Reading a nanobody interface on a DUF4315 family protein

A tyrosine stands out from a helix of our target, a DUF4315 family protein from Holdemania, and the CDR1 and CDR2 loops of a designed nanobody gather around its ring. All structures and binding outcomes here are computational estimates, and none has been measured.

Target sequence: MEENKEEIQWITKIRRHFNLRIEIYKRKKTIKQCKKEILQTTLQLGKVTYQCFLNQKESEEIAALSSYIQQRLATVAELEQQIQQLRQGEEEQDFLDAMF

Starting nanobody: QVQLVETGGGLVQPGGSLRLSCAASGFTFSSYDFGWARQVPGKGLEWVSRILQPGIELYQDSVKGRFTISRDNAKSTVYLQMNSLKPEDTAVYYCAKEDFSYYDLVDLWGQGTQVTVSS

Structure prediction before any mutation:
Amino acid sequence: MEENKEEIQWITKIRRHFNLRIEIYKRKKTIKQCKKEILQTTLQLGKVTYQCFLNQKESEEIAALSSYIQQRLATVAELEQQIQQLRQGEEEQDFLDAMF
Amino acid sequence: QVQLVETGGGLVQPGGSLRLSCAASGFTFSSYDFGWARQVPGKGLEWVSRILQPGIELYQDSVKGRFTISRDNAKSTVYLQMNSLKPEDTAVYYCAKEDFSYYDLVDLWGQGTQVTVSS
């Protein structure tokens, strides 16, 4: 009876650990893609800005590219914060489990 | 009724051309990134091309210069113009809607359209 309780607690800890690693992985994957898109959009923004400077023209594309970069940067910051919160929660639970 | 519907697949000889269309409905098309992925029989899914919300086009190296992705916000449609087709381009092609607010970037897939390049 006590062996079954300890086995269930052990299984629960293993499942929590794997679920947490999956949740962190998903966010890291999305961050990686966002950074790639930020880089490509920043390169295009540089090209458009330079062309506008040479031709002494303005372009609505500059605002659109800048807005896209800002949105993806906000996504990265939010996901990084969520990863930090997930790791802090695991550390707190591990500390509590060890304090028995 | 949020959906993506691909059309334009078919059988074509090597060196030929096809134009795939992906018609979107049920959401604000102009707010999102889109892409095309393909699945070759017996292999995994691979990205082919992506078009970002502000119009930036990205391509896999193997299709650069042969494929052109485009979007028409007024028609809520993404296109993939495929020229100089090769037998290795044979695959099921899927349209994908991407949403940066999701943990997983792709939030909607189409049903796919078969492209076969054969003599």

Numbering runs sequentially along each chain and follows no antibody scheme. That tyrosine is target Tyr68, met at the start by binder Asp33, Leu52, Gln53 and Pro54. Nearby, binder Arg50 forms a salt bridge with target Glu37, while CDR3 reaches target Arg27, Thr30, Gln33 and Arg72. We compare each mutant with the current lead, the best design so far.

Mutant 1. Q: Could changing binder Tyr103 to Gly weaken the interaction with the target? A: Unlikely; the prediction is a stronger one. In CDR3, the tyrosine rests against target Arg27 while its backbone hydrogen-bonds to target Thr30. Glycine gives up the Arg27 contact but keeps the hydrogen bond, which needs no side chain. No new contact explains the gain, though the loop may settle more easily without the ring. This mutant becomes the current lead.

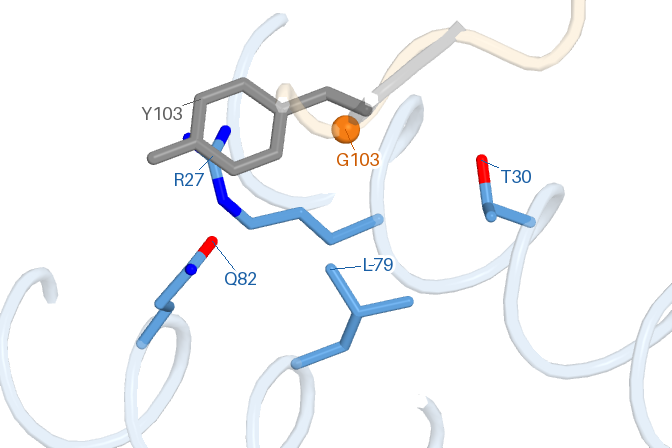
Tyr103 to Gly, with the old side chain in gray, the new residue in orange and target Arg27, Thr30, Leu79 and Gln82 in blue. The close-ups each come from a single predicted structure, whose polar contacts are dashed; the discussion ignores those that don't recur across predictions.

Mutant 2. Q: If Ile56 to Val and Gly103 to Pro were the only differences from the current lead, would binding remain the same? A: No, it is predicted to increase. The pose shifts. In CDR2, the shorter valine keeps target Thr41 and Gln44 and trades Leu65 for Gln40. Proline replaces the backbone hydrogen bond with packing against target Thr30, Gln33, Cys34, Glu37 and Arg72, and may stiffen CDR3. Binder Phe100 also exchanges packing for backbone hydrogen bonds to target Gln71 and Arg72. Neither mutation can take the credit alone, and both carry forward.

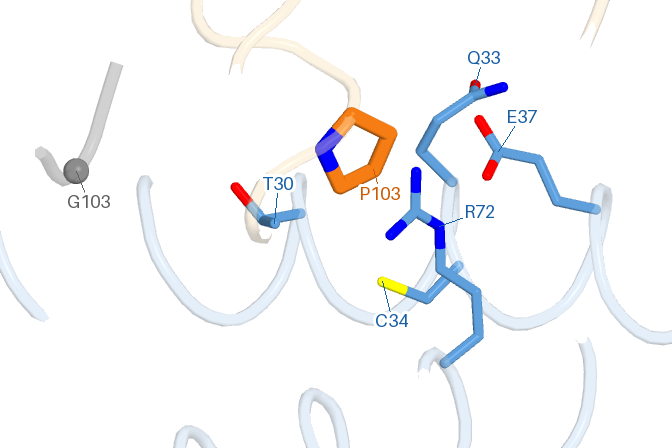
Gly103 to Pro near target Thr30, Gln33, Cys34, Glu37 and Arg72, with the old binder laid onto the new pose.

Mutant 3. Q: Take the current lead as the bar. Does a binder with Val56 to Gln and Pro103 to Asn clear it? A: No, it is predicted to fall far short. Valine and proline fit against separate patches of the target, around Thr41 and Cys34, and with polar amides in their place no reliable complex emerges. Losing compact nonpolar surfaces may be the cause, but we cannot divide the blame. Neither mutation is kept.

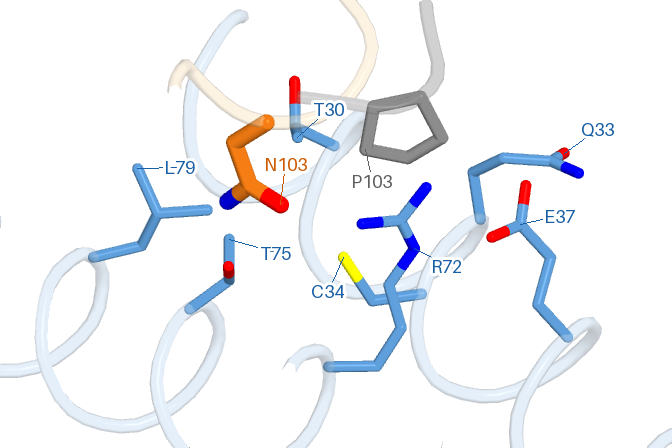
Pro103 to Asn, overlaid on the earlier pose near target Thr30, Cys34, Glu37 and Arg72.

Mutant 4. Q: If Pro54 to Gly went into the binder, would the complex be more or less stable? A: Far less stable, as modelled. This CDR2 proline sits against target Ala64, Leu65 and Tyr68, a largely nonpolar patch, and the mutant finds no convincing position. Glycine removes the ring and frees the backbone, so it probably costs both contact surface and loop shape. Proline stays.

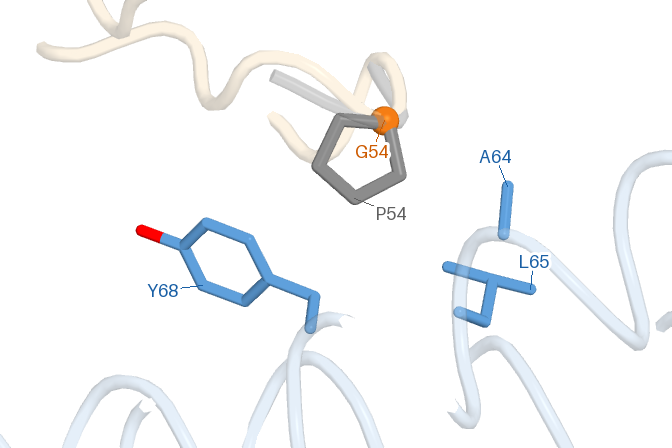
Pro54 to Gly, overlaid on the earlier pose beside target Ala64, Leu65 and Tyr68.

Mutant 5. Q: Where does binder Leu52 to Val belong: stronger, weaker or no change? A: Weaker, by a large predicted margin. From CDR2, leucine touches both target Glu37 and Tyr68, spanning the middle of the site. The valine mutant cannot be placed with confidence. Valine is also hydrophobic but is shorter and branches closer to the backbone, which suggests that reach and shape matter here. We keep leucine.

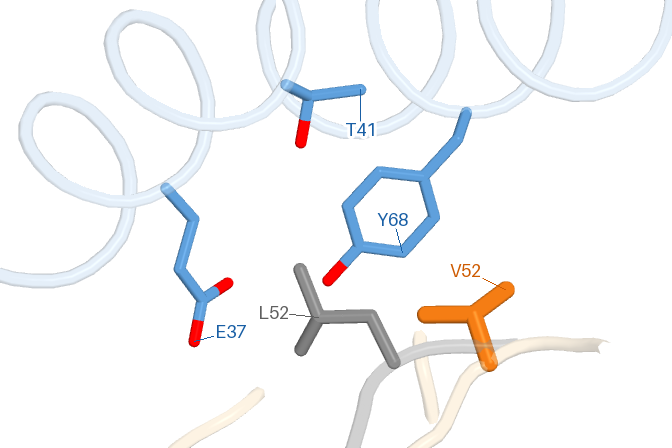
Leu52 to Val, with target Glu37, Thr41 and Tyr68.

Mutant 6. Q: If we change binder Leu52 to Pro, do we lose affinity? A: Yes, predicted affinity falls steeply, and no dependable bound arrangement remains. Proline curls back onto its own backbone, so it is unlikely to reach across target Glu37 and Tyr68 as leucine does. It may also distort the start of the loop. The current lead stands.

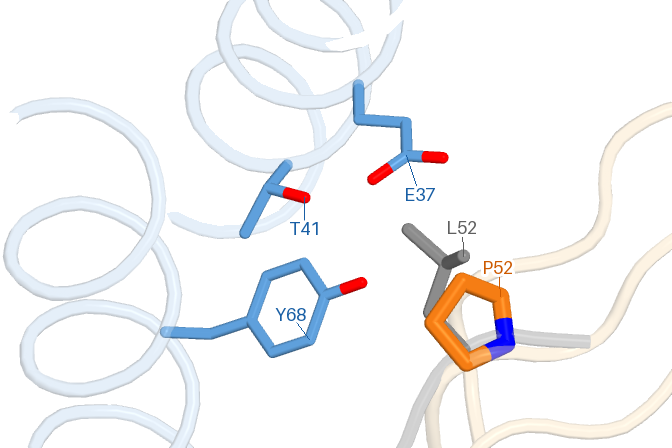
Leu52 to Pro, set on the earlier pose with target Glu37, Thr41 and Tyr68.

Mutant 7. Q: Could changing binder Val56 to His weaken the interaction? A: Yes, it is expected to weaken it greatly. Valine nestles among target Gln40, Thr41 and Gln44, whereas the histidine mutant has no clear docking position. Those neighbours are polar, but their carbon atoms still offer a surface for a small aliphatic group. A broader, polar ring plausibly fits it poorly. Valine stays.

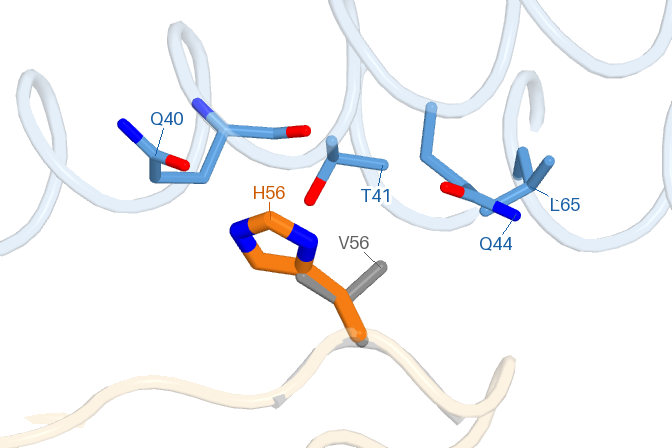
Val56 to His, set on the earlier pose with target Gln40, Thr41, Gln44 and Leu65.

Mutant 8. Q: If Asp33 to Met were the only difference from the current lead, would binding remain the same? A: No, computed binding drops sharply. This CDR1 aspartate lies against target Tyr68, hydrogen-bonds to it and forms a salt bridge with target Arg72. Methionine would remove a possible repulsion from target Glu37, yet the mutant yields no trustworthy complex. The polar partnerships seem to be worth more than that relief, and aspartate is retained.

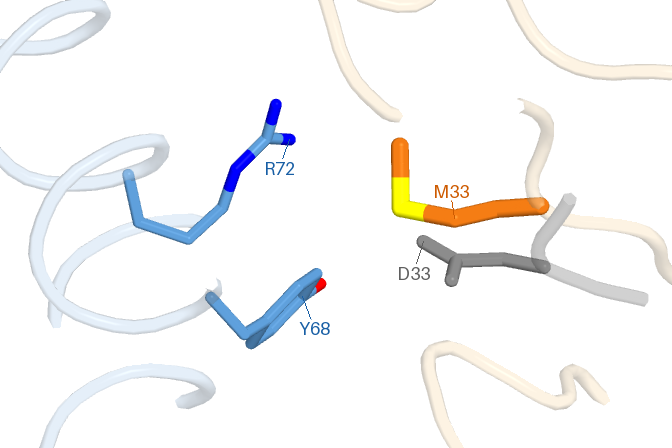
Asp33 to Met, with target Tyr68 and Arg72.

Mutant 9. Q: Is a binder with Asp33 to Thr and Leu58 to His at least as good as the current lead? A: No, the prediction puts it far below, with its placement unresolved. Threonine can hydrogen-bond but has no charge to pair with target Arg72. Histidine replaces a CDR2 leucine that leans on target Gln40. Either change could do the damage, and both are dropped.

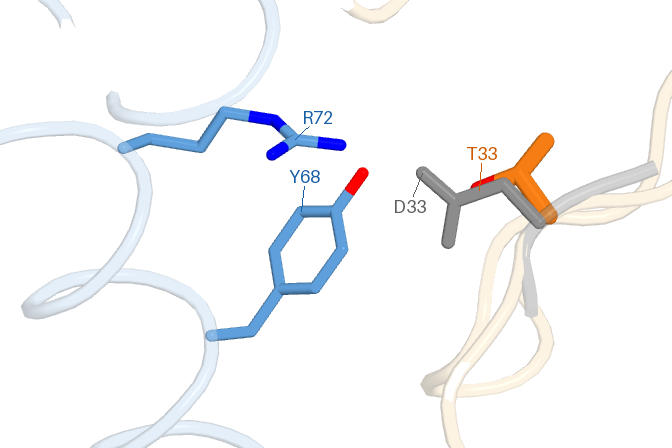
Asp33 to Thr, with target Tyr68 and Arg72.

Mutant 10. Q: With Leu52 to Asp in the binder, would the complex be more or less stable? A: Much less stable, according to the prediction. Leucine lays a nonpolar surface against target Glu37 and Tyr68. Aspartate would remove that surface and put a negative charge beside the glutamate. Repulsion is a reasonable guess, although the mutant's structure is too uncertain to show it. Leucine remains.

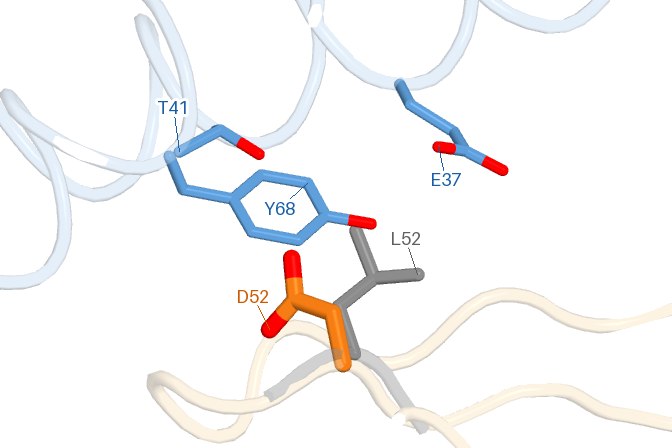
Leu52 to Asp, superimposed on the earlier pose near target Glu37, Thr41 and Tyr68.

Mutant 11. Q: Which bin takes binder Leu52 to Tyr: stronger, weaker or no change? A: Weaker, and the computed loss is large. No credible pose is found, perhaps because the ring crowds the space by target Glu37 and Tyr68. Valine, proline, aspartate and tyrosine all fare badly, so the position appears to need leucine's particular size and shape as well as its hydrophobicity. The current lead is unchanged.

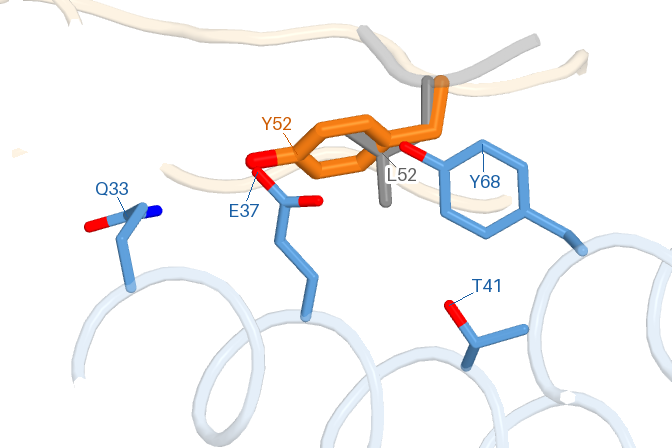
Leu52 to Tyr, superimposed on the earlier pose near target Gln33, Glu37, Thr41 and Tyr68.

Mutant 12. Q: If we change binder Pro103 to Asp, do we lose affinity? A: Yes, predicted affinity falls. Proline's contacts with target Thr30, Gln33, Cys34, Glu37 and Arg72 give way to contact with Lys26. Binder Tyr102 and Leu105 pick up target Arg27 and Gln33, respectively, but binder Arg50 loses its salt bridge to Glu37 and Phe100 its hydrogen bond to target Gln71. The new contacts apparently do not repay those losses, so proline stays.

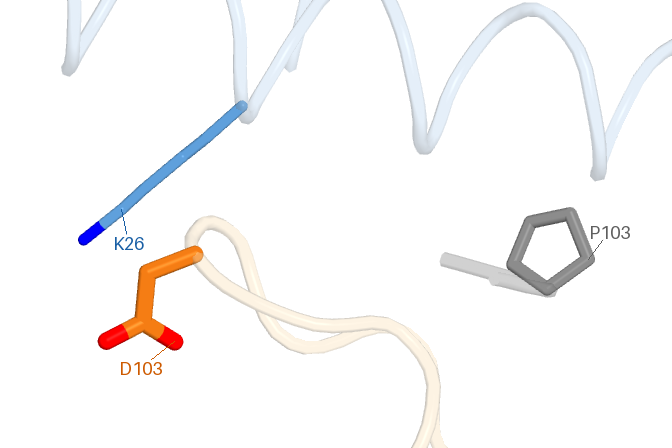
Pro103 to Asp beside target Lys26, with the old binder laid onto the new pose.

Mutant 13. Q: Could changing binder Tyr102 to Leu weaken the interaction? A: Unlikely; it is predicted to strengthen it. This CDR3 tyrosine contacts target Thr75 and Leu79 and hydrogen-bonds to Glu78, while leucine only grazes target Thr30. But the pose shifts. Binder Arg50 moves away from the like charge of target Arg72 and gains packing and a hydrogen bond with target Gln33. Binder Phe100 swaps its backbone hydrogen bonds for packing against Arg72. The benefit probably comes from this wider rearrangement, and the mutant becomes the current lead.

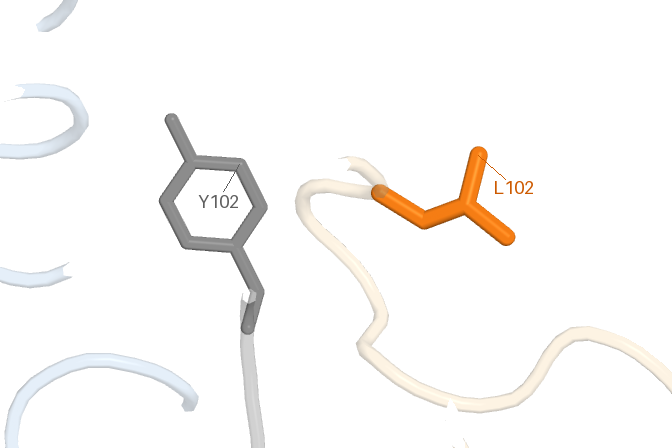
Tyr102 to Leu, with the old binder laid onto the new pose and no target residue near enough to draw.

Mutant 14. Q: If only Asp33 to Phe and Pro103 to Ser separated a mutant from the current lead, would binding stay the same? A: No, modelled binding decreases greatly, leaving no well-defined complex. In the current lead's shifted pose, Asp33 still hydrogen-bonds to target Tyr68, while Pro103 now touches target Arg27 and makes a backbone hydrogen bond to Thr30. Phenylalanine cannot supply the bond to Tyr68, and serine may loosen the loop. We cannot separate their effects, and neither is kept.

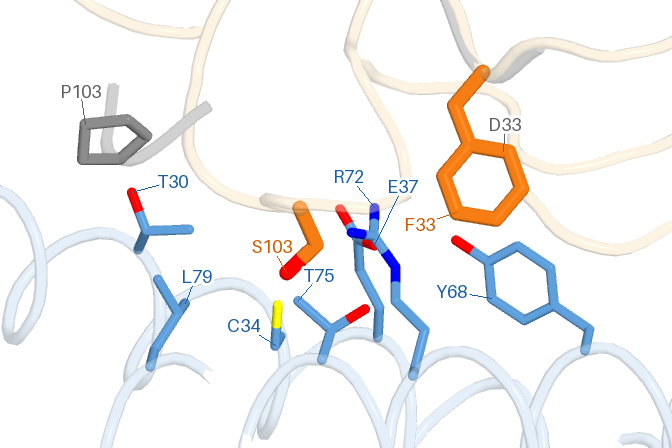
Asp33 to Phe and Pro103 to Ser, overlaid on the earlier pose near target Thr30, Glu37, Tyr68 and Arg72.

Mutant 15. Q: Does binder Leu58 to Phe clear the bar set by the current lead? A: No, it is predicted to fall short. Leucine lies along target Glu37 and Gln40, and phenylalanine keeps both while adding Lys36. The contacts alone do not explain the loss, although a rigid ring may suit this polar stretch less well. Touching more of the target is no guarantee of improvement. Leucine stays.

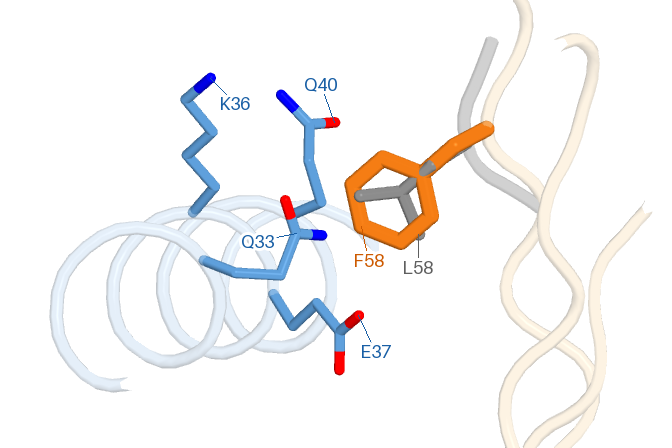
Leu58 to Phe, with target Gln33, Lys36, Glu37 and Gln40.

Mutant 16. Q: Would Arg50 to Tyr in the binder make the complex more or less stable? A: Far less stable, as computed. This CDR2 arginine lies against target Gln33, hydrogen-bonds to it and pairs with the charge of target Glu37. With tyrosine, the binder has no reliable placement. Tyrosine can donate a hydrogen bond but is neutral, so the missing salt bridge is a likely cause. We keep arginine.

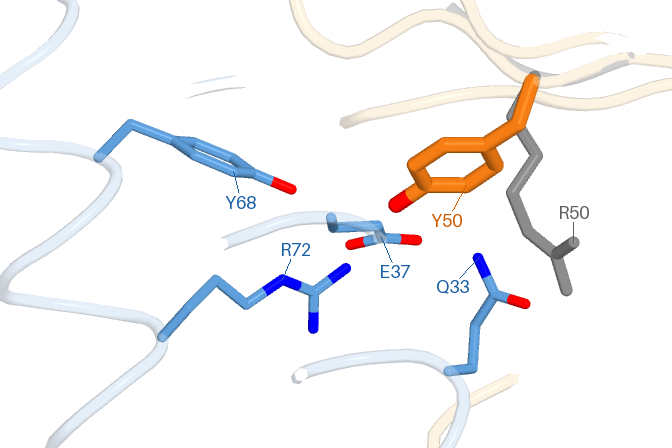
Arg50 to Tyr, set on the earlier pose with target Gln33, Glu37, Tyr68 and Arg72.

Mutant 17. Q: How would you sort binder Arg50 to Leu: stronger, weaker or no change? A: Much weaker in the prediction, with no settled pose. Leucine offers neither the hydrogen bond to target Gln33 nor the salt bridge to Glu37. Binder Asp33 and Glu98 both sit near that glutamate, so arginine may also be offsetting a cluster of negative charge. The mutation is set aside.

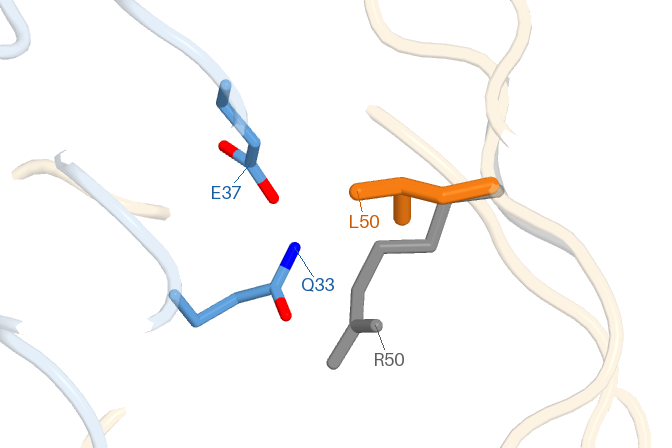
Arg50 to Leu, set on the earlier pose with target Gln33 and Glu37.

Mutant 18. Q: If we change binder Pro103 to Asn on its own, do we lose affinity? A: Yes, affinity is expected to fall. Proline's packing with target Arg27 and backbone hydrogen bond to Thr30 fade to glancing contacts, and neighbouring binder Asp104 stops resting against target Lys26. Lost rigidity may contribute, but glycine's advantage over tyrosine here suggests that side-chain fit matters too. Proline is retained.

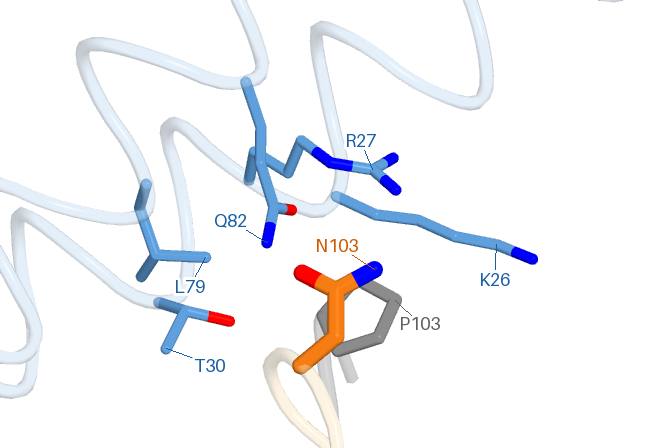
Pro103 to Asn, with target Lys26, Arg27, Thr30, Leu79 and Gln82.

Mutant 19. Q: Could changing binder Pro54 to Tyr weaken the interaction? A: Yes, the predicted weakening is severe. Proline fits against target Ala64, Leu65 and Tyr68, while the tyrosine mutant's position is left in doubt. Since both tiny glycine and bulky tyrosine fare badly, this spot seems to favor a compact ring that also holds the turn. The current lead stands.

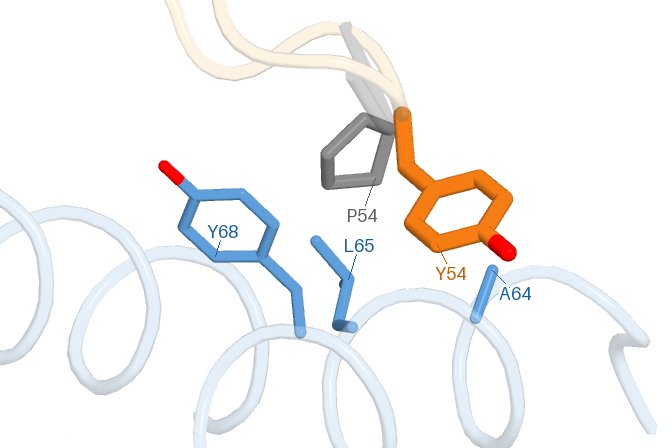
Pro54 to Tyr, overlaid on the earlier pose beside target Ala64, Leu65 and Tyr68.

The best design overall is mutant 13, which differs from the start by Ile56 to Val, Tyr102 to Leu and Tyr103 to Pro. It is predicted to bind far better than the starting nanobody, with moderate confidence in the modelled interface.

Final nanobody: QVQLVETGGGLVQPGGSLRLSCAASGFTFSSYDFGWARQVPGKGLEWVSRILQPGVELYQDSVKGRFTISRDNAKSTVYLQMNSLKPEDTAVYYCAKEDFSLPDLVDLWGQGTQVTVSS

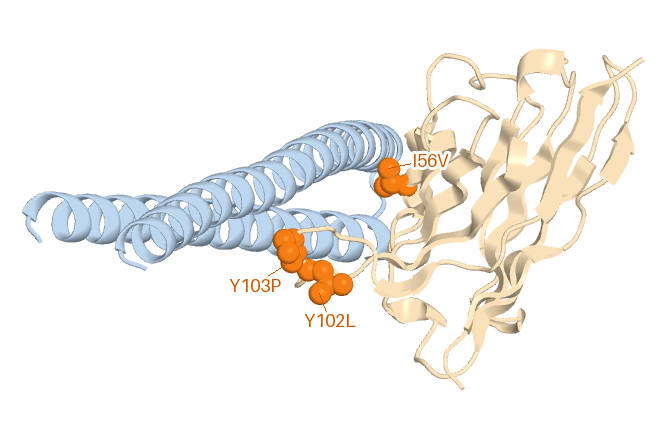
The whole final complex, with the target in pale blue, the binder in pale orange and the side chains that differ from the start as orange spheres.

So what does this target want? The predictions favor a binder built around target Tyr68 and Glu37. On the binder, that means aspartate at 33 to hydrogen-bond to the tyrosine, arginine at 50 to pair with the glutamate, and leucine at 52 to touch both. Beside them, the predictions prefer modest nonpolar side chains: Pro54 against target Ala64, Leu65 and Tyr68, Val56 against target Gln40, Thr41 and Gln44, and Leu58 along target Glu37 and Gln40. Valine's merit over isoleucine is never tested alone.

In CDR3, the favored arrangement has binder Phe100 against target Arg72 and Thr75, leucine in place of tyrosine at 102, Pro103 by target Arg27 and Thr30, and Asp104 in a salt bridge with target Lys26. The roles of Phe100 and Asp104 rest on modelled contacts only. The predictions argue against removing the charges at binder positions 33 and 50, reshaping 52 or 54, placing histidine at 56 or phenylalanine at 58, and exchanging Pro103 for aspartate or asparagine.